# Redesigning a minibinder against a Breznakia DUF1307 protein

The target was a DUF1307 domain-containing protein from Breznakia.

Target sequence: MKKTIIGLLLCLILVGCSGSSNKTVCTFSKGSDSYEITITEDREKIGHVNYTITSVDEQYKDLKEDDVKSFETLMQQQVDGKKGIEIEVDAKDDALSITFKLDIQKLDTIPDVLLNSGKSLDELKVMTVKDFKKTLENEGATCK

Starting binder: MTEEERRKKEFREVLEEYKKVREKHGINERGAKILEELMERLIEDGGIAFFALSFLLSVMEDYIKILQ

The predicted pose of the binder on its target:
Amino acid sequence: MKKTIIGLLLCLILVGCSGSSNKTVCTFSKGSDSYEITITEDREKIGHVNYTITSVDEQYKDLKEDDVKSFETLMQQQVDGKKGIEIEVDAKDDALSITFKLDIQKLDTIPDVLLNSGKSLDELKVMTVKDFKKTLENEGATCK
Amino acid sequence: MTEEERRKKEFREVLEEYKKVREKHGINERGAKILEELMERLIEDGGIAFFALSFLLSVMEDYIKILQ
């Protein structure tokens, strides 16, 4: 076997370990609404959190691009001047999605989307992904 | 009363205040109505939805402050 084949095997092993060990996905669903929280690790601590809400309703079929952008602007105004928070709003067919993109280590205020966690900002920055996962499970999420 | 029902009641009280302020000031653009409707749905969902409700409250508080 050549060095290239050995190098590929080592890369596959490293990628597998990194990929499977640094991302946690938590979900919750009720009625026509679904929630997905994706948590990445940074040395066992929380790196990024993407909190997505998807709401399904027939009324959303009539949303135009300007309506979606107006709503996104409204939401974004709440995070203007804050570090580590971005918001996206998307609409497709009868589904409206809001995603909060959080860079936990960059945050300079506790994001309101996390206020119900019962943790301070300093606690969130040192919290492990394992502990944050358990917090979400206690609130009814299923995590993998 | 369960903890979830207590939280729902608290969020619903804030939602009713938002409705009053929005109506008092004639705010009818689609985004403001979507916020109100989404808040209602998330309150009924409970559980992990409560994490997002705190952010929606912040949006509503800013509206209330700007209009008052």
């Amino acid at each position: 076997m050549k060095k290239t084949i050995i190098g590929l095997l080592l890369c596959l092993i490293l990628v597998g370990c990194s990929g499977s060990s640094n991302k946690t996905v938590c979900t919750f669903s009720k009625g026509s609404d679904s929630y997905e929280i994706t948590i990445t690790e940074d040395r066992e601590k929380i790196g990024h959190v993407n909190y997505t809400i998807t709401s399904v309703d027939e009324q959303y079929k009539d949303l135009k691009e300007d309506d979606v952008k107006s709503f996104e602007t409204l939401m974004q105004q709440q995070v203007d001047g804050k570090k580590g928070i971005e918001i996206e709003v998307d609409a497709k067919d009868d589904a409206l999605s809001i995603t909060f993109k959080l860079d936990i280590q960059k945050l300079d205020t506790i994001p309101d989307v996390l206020l119900n966690s019962g943790k301070s900002l300093d606690e969130l920055k040192v919290m492990t992904v394992k502990d944050f996962k358990k917090t979400l499970e206690n609130e009814g999420a299923t995590c993998k | 009363m369960t903890e979830e029902e207590r939280r729902k009641k608290e969020f619903r009280e804030v939602l009713e205040e938002y409705k009053k302020v929005r109506e008092k000031h004639g705010i009818n653009e689609r985004g403001a109505k979507i916020l109100e409707e989404l808040m209602e749905r998330l309150i009924e969902d409970g559980g992990i939805a409560f994490f997002a409700l705190s952010f929606l409250l912040s949006v509503m508080e800013d509206y209330i402050k700007i209009l008052q």

Every structure and binding outcome here was predicted from models of the complex, not measured.

Trial 1. D45Q changed a binder loop aspartate that lay against target K30, D33 and Y35 and hydrogen-bonded to Y35. According to the prediction, the mutation made the binder worse at holding the target. Glutamine kept that bond and turned a like-charge encounter with target D33 into another hydrogen bond, but binder R7 lost its salt bridge to target E139. The longer side chain may have disturbed the wider fit.

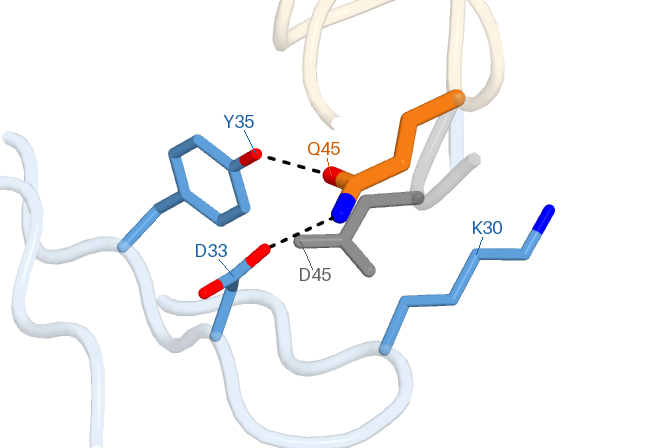
D45Q beside target K30, D33 and Y35, with the old side chain gray, the new one orange and target residues blue. Throughout, dashed lines are the polar contacts of just the one model drawn; the text goes by what most predictions agree on, which may be fewer bonds.

Trial 2. I34L and L42G altered the binder's second helix, where I34 touched target F71 and L42 rested on target Y35 and I53. This variant was predicted to bind far worse. The model could not place it reliably, leaving its contacts unknown. Glycine removes a hydrophobic side chain and tends to loosen helices, a plausible cause, though neither mutation was tested alone.

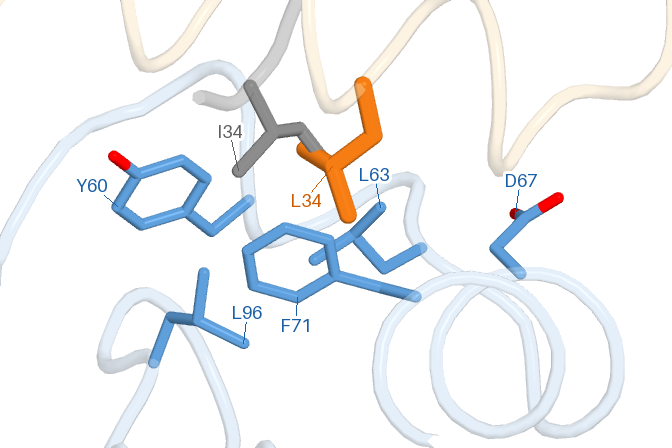
I34L with target Y60, L63, D67, F71 and L96.

Trial 3. L42I and A49N changed two binder residues that shared target Y35, with L42 also reaching target I53. For the modelled complex, the pair reduced affinity. Binder I42 held only target I53, while N49, in the third helix, stayed on Y35 and hydrogen-bonded to target Y51. Binder I48 lost its own backbone bond to Y51 and its packing against target Y35 and I37, suggesting that a snug patch had been disrupted.

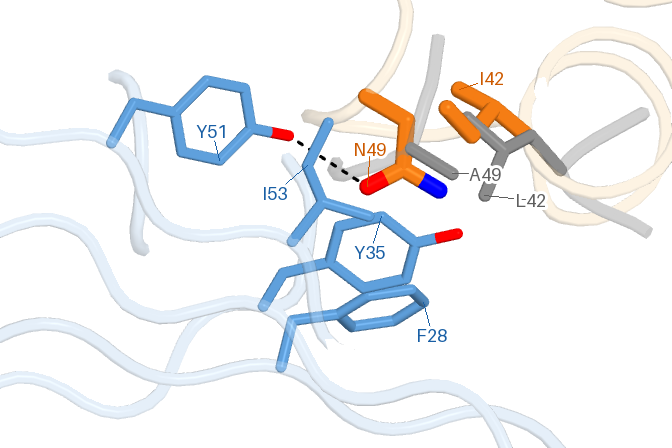
A49N and L42I among target F28, Y35, Y51 and I53.

Trial 4. D45Y put an aromatic ring at the binder loop position beside target K30, D33 and Y35. The bottom line was poorer predicted binding. Tyrosine hydrogen-bonded to target D33 and, through its backbone, to K30, but gave up Y35. The ring was perhaps too bulky to sit where aspartate had.

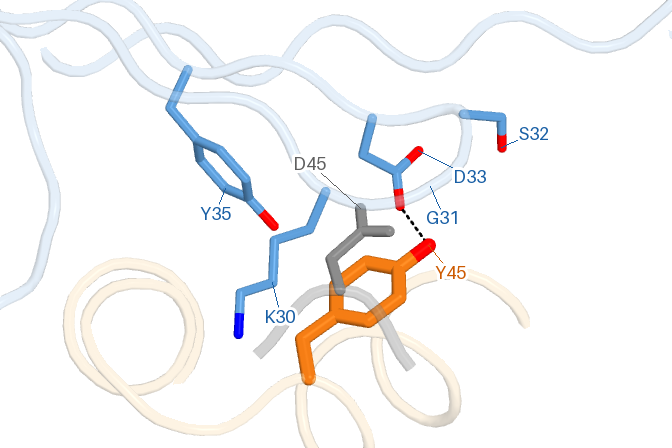
D45Y with target K30, G31, S32, D33 and Y35.

Trial 5. D45H offered a smaller ring in place of the same aspartate, the hydrogen-bond partner of target Y35. Binding-wise, the variant was predicted to be impaired. Histidine preserved that bond and added a backbone bond to target K30, but binder R41 lost its links to target V56 and D57. Extra size in the loop again seemed to cost contacts elsewhere.

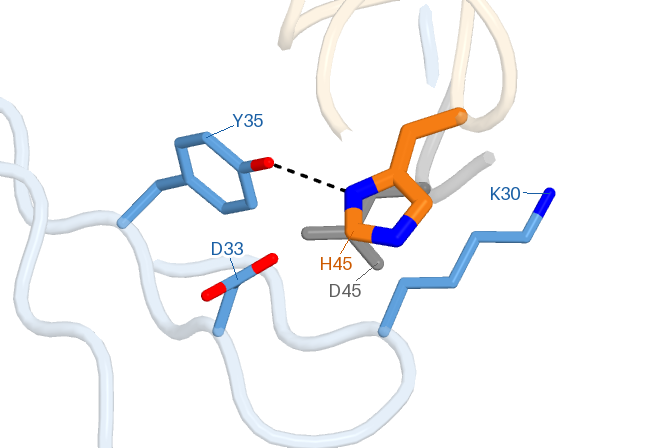
D45H beside target K30, D33 and Y35.

Trial 6. E37I replaced a glutamate in the binder's second helix that hydrogen-bonded to target Q59. The prediction had the binder holding the target better, and this became the running best. Isoleucine settled against target Q59 and Y60, and binder R30 gained a salt bridge to target D67, although a few other contacts were lost. Covering the tyrosine ring with a nonpolar side chain was probably worth more than the hydrogen bond.

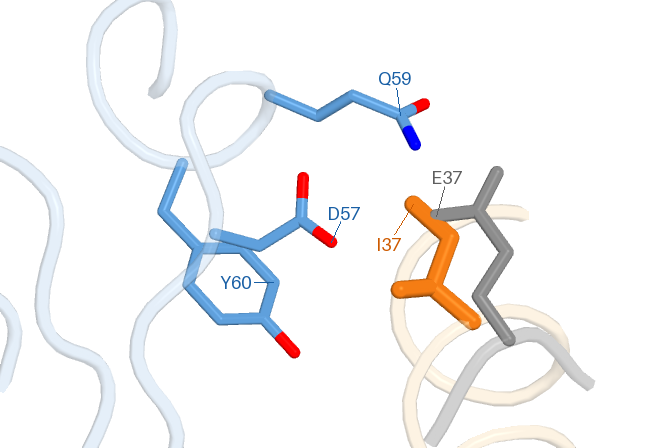
E37I near target D57, Q59 and Y60.

Trial 7. E4L and R7L removed two charges from the binder's first helix, where E4 sat near the likewise negative target E139 and R7 grazed target V113. This variant was expected to bind about the same, so it was not kept. Binder L4 found no lasting partner, and L7 still only brushed V113. Both leucines apparently lay too far out to bury much surface.

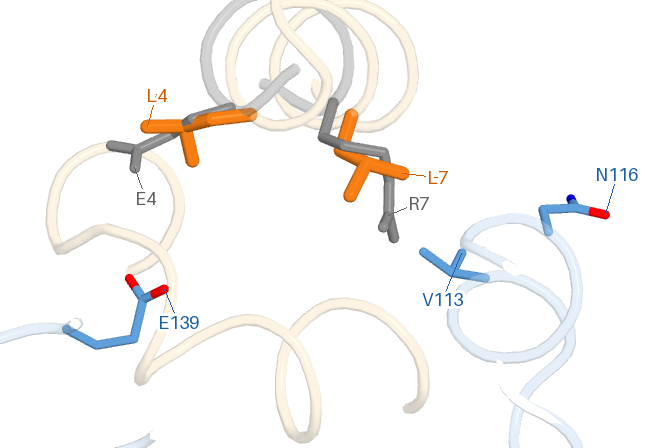
R7L and E4L with target V113, N116 and E139.

Trial 8. E4L and S54F paired the same change near target E139 with one at a third-helix serine touching target P111. In the computed complex, the combination was affinity-neutral, and the running best stood. Binder F54 reached both P111 and V113 on the target, while L4 again had no stable contact. The added packing brought no evident benefit.

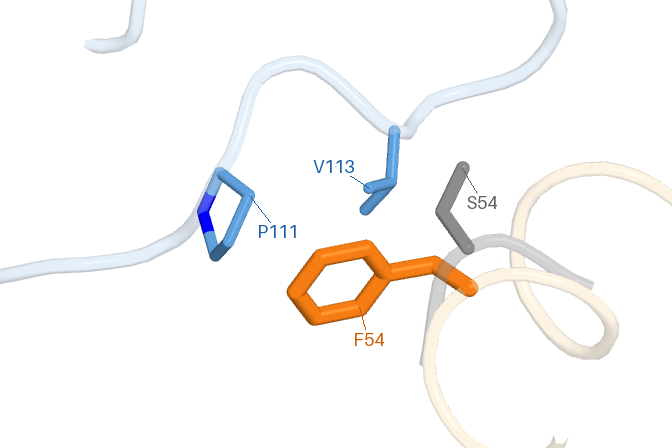
S54F beside target P111 and V113.

Trial 9. G47P changed a glycine at the start of the binder's third helix that only skimmed target E139. The upshot was improved predicted binding, and the mutation joined E37I in the running best. Proline rested against E139, with no other contacts changing. It often suits a helix's first turn, so it may have steadied the backbone while adding surface.

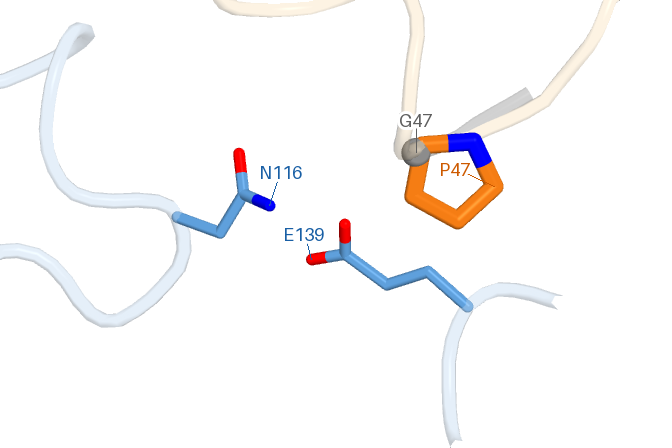
G47P with target N116 and E139.

Trial 10. F11W and F50A changed two binder phenylalanines: F11, in the first helix, had no consistent target contact, and F50, in the third, lightly touched target N116. As for binding, the model showed it weakened. Neither new residue engaged the target steadily, though binder L38 picked up target I98. The cause may have been packing within the binder itself.

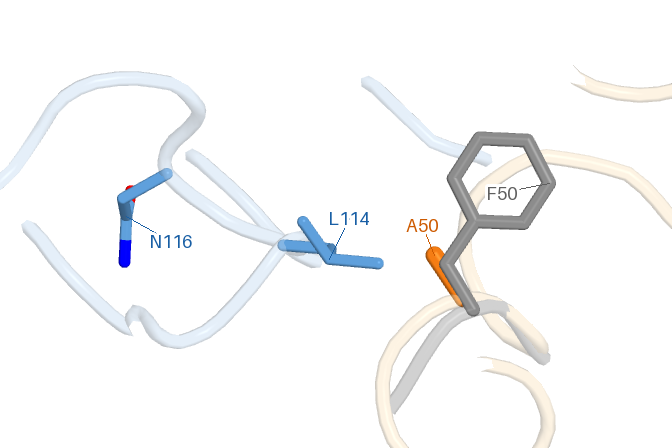
F50A near target L114 and N116.

Trial 11. A52W enlarged a third-helix alanine that sat against target Y51 and I53. By the prediction, the binder became far worse at holding the target. Tryptophan kept those neighbors and added target Y35, T52, I98, T99 and F100. However, binder P47, F55 and L56 lost target E139, V79 and M75, respectively. The large ring probably wedged the helix out of position.

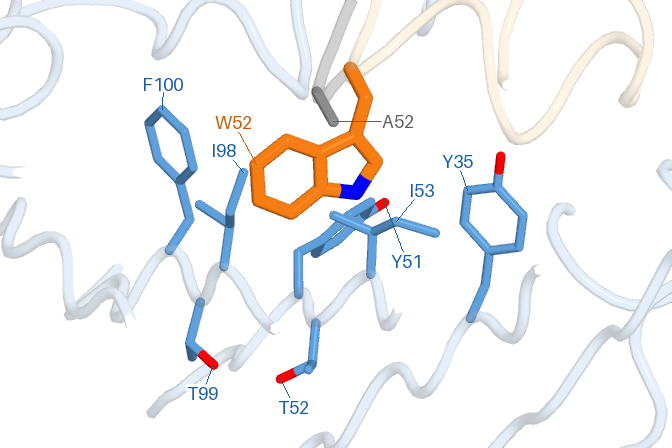
A52W among target Y35, Y51, T52, I53, I98, T99 and F100.

Trial 12. D45Q returned, now alongside the retained E37I and G47P, with the aspartate still touching target D33 and bonded to target Y35. The variant was predicted to bind worse than the running best. Glutamine hydrogen-bonded to both and touched target K30, but binder R30 lost its salt bridge to target D67. As in the first trial, attractive local chemistry seemed to carry a distant cost.

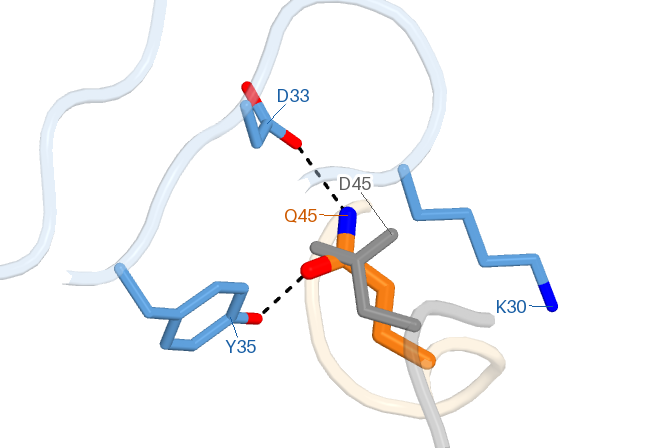
D45Q with target K30, D33 and Y35.

Trial 13. F11W was tried alone, at the first-helix position that lacked a regular target partner. For the modelled complex, this was an affinity-reducing change. Tryptophan made no lasting contact either, and binder R41 gained packing against target D33. These contacts did not explain the loss, though the bigger ring may have crowded the binder's own helices.

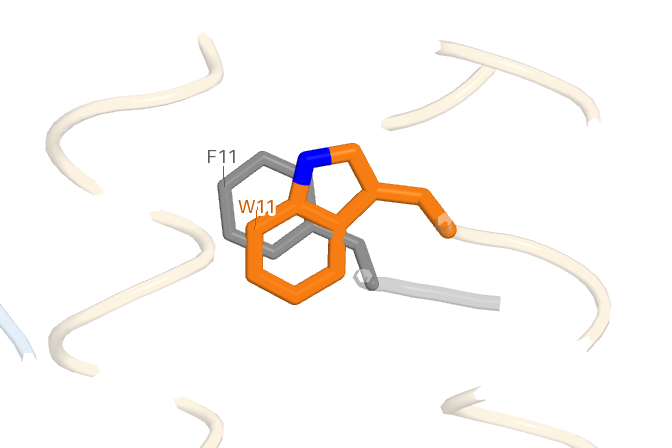
F11W, with no target residue close enough to be drawn.

Trial 14. F50A was also tried alone, removing the binder ring that brushed target N116. The bottom line was weaker computed binding. Alanine only grazed target Y51, and other contacts held. The phenylalanine may therefore have served mainly to support the binder's fold.

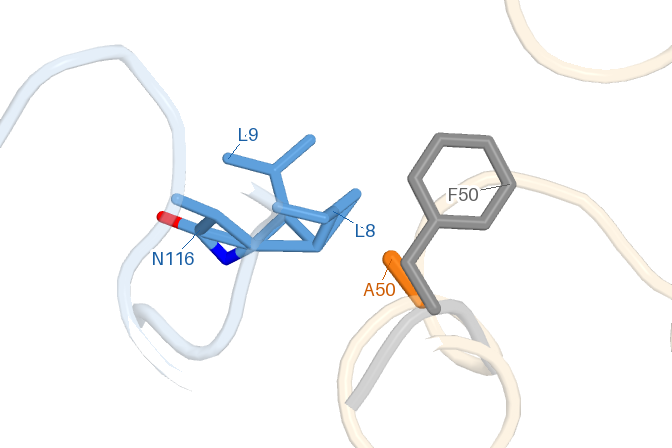
F50A with target L8, L9 and N116.

Trial 15. K33T and R41N removed two positive charges from the binder's second helix. K33 scarcely reached target Q59, whereas R41 formed salt bridges with target D33 and D57 and bonded to the backbone of target V56. Binding-wise, the prediction improved, and both mutations entered the running best. Binder T33 had no steady partner, while N41 hydrogen-bonded to target S55 and D57. Binder R7, I34 and L38 gained contacts with target N116, D67 and I98, respectively. Shorter side chains may have let the helix seat better, but neither mutation could be credited alone.

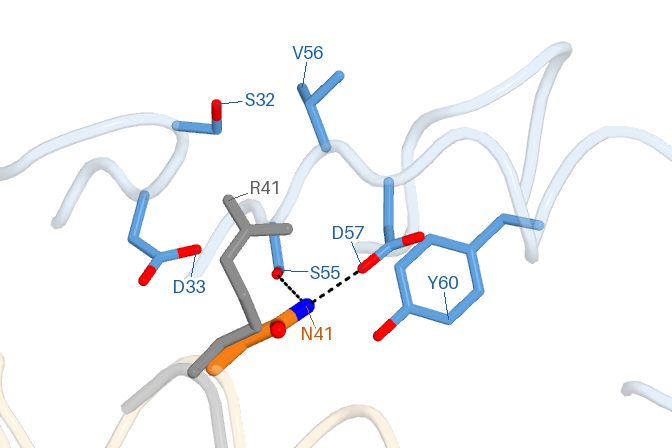
R41N among target S32, D33, S55, V56, D57 and Y60.

Trial 16. A32P and D62S changed a second-helix alanine that skimmed target L74 and a third-helix aspartate hydrogen-bonded to target Q78. According to the prediction, the binder was no better or worse at holding the target, and the pair was dropped. Binder P32 leaned on L74 and S62 kept the Q78 bond, but binder I34 and L38 lost target D67 and L96, respectively. Gains and losses may have cancelled.

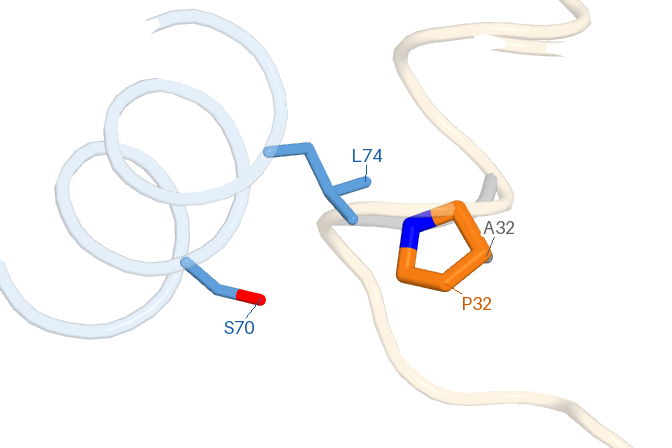
A32P beside target S70 and L74.

The overall best design came from trial 15 and carried K33T, E37I, R41N and G47P. It was predicted to bind far better than the start, with a confidently modelled interface.

Final binder: MTEEERRKKEFREVLEEYKKVREKHGINERGATILEILMENLIEDGPIAFFALSFLLSVMEDYIKILQ

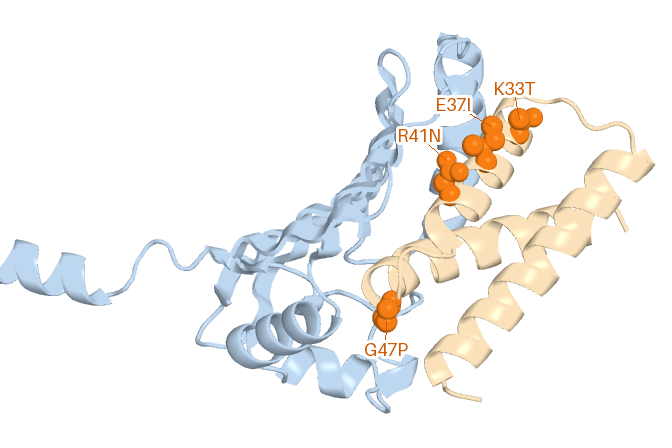
The whole final complex, with the target pale blue, the binder pale orange and side chains that differ from the start as orange spheres.

The predictions favored a largely hydrophobic face on the binder's third helix. Binder I48 sat against target F28, Y35, I37 and L136; binder F51 against target Y51, F100, L102 and I110; and binder F55 against target M75, Q78, V79, I87 and F100. These positions were never varied, so their importance was inferred from contacts. On the second helix, binder I34, L35 and L38 covered target F71, and binder L42 met target I53.

Around that core, the models preferred a binder with nonpolar isoleucine at 37, proline at 47, and the short polar pair of threonine at 33 and asparagine at 41. Aspartate at 45 beat every larger replacement tried, despite neighboring target D33. Extra hydrophobic side chains at binder positions 4, 7 and 54 offered no predicted gain. The changes to avoid, by these predictions, were a bulky ring at binder A52, the pairs I34L with L42G and L42I with A49N, and either F11W or F50A, even though those two phenylalanines hardly met the target.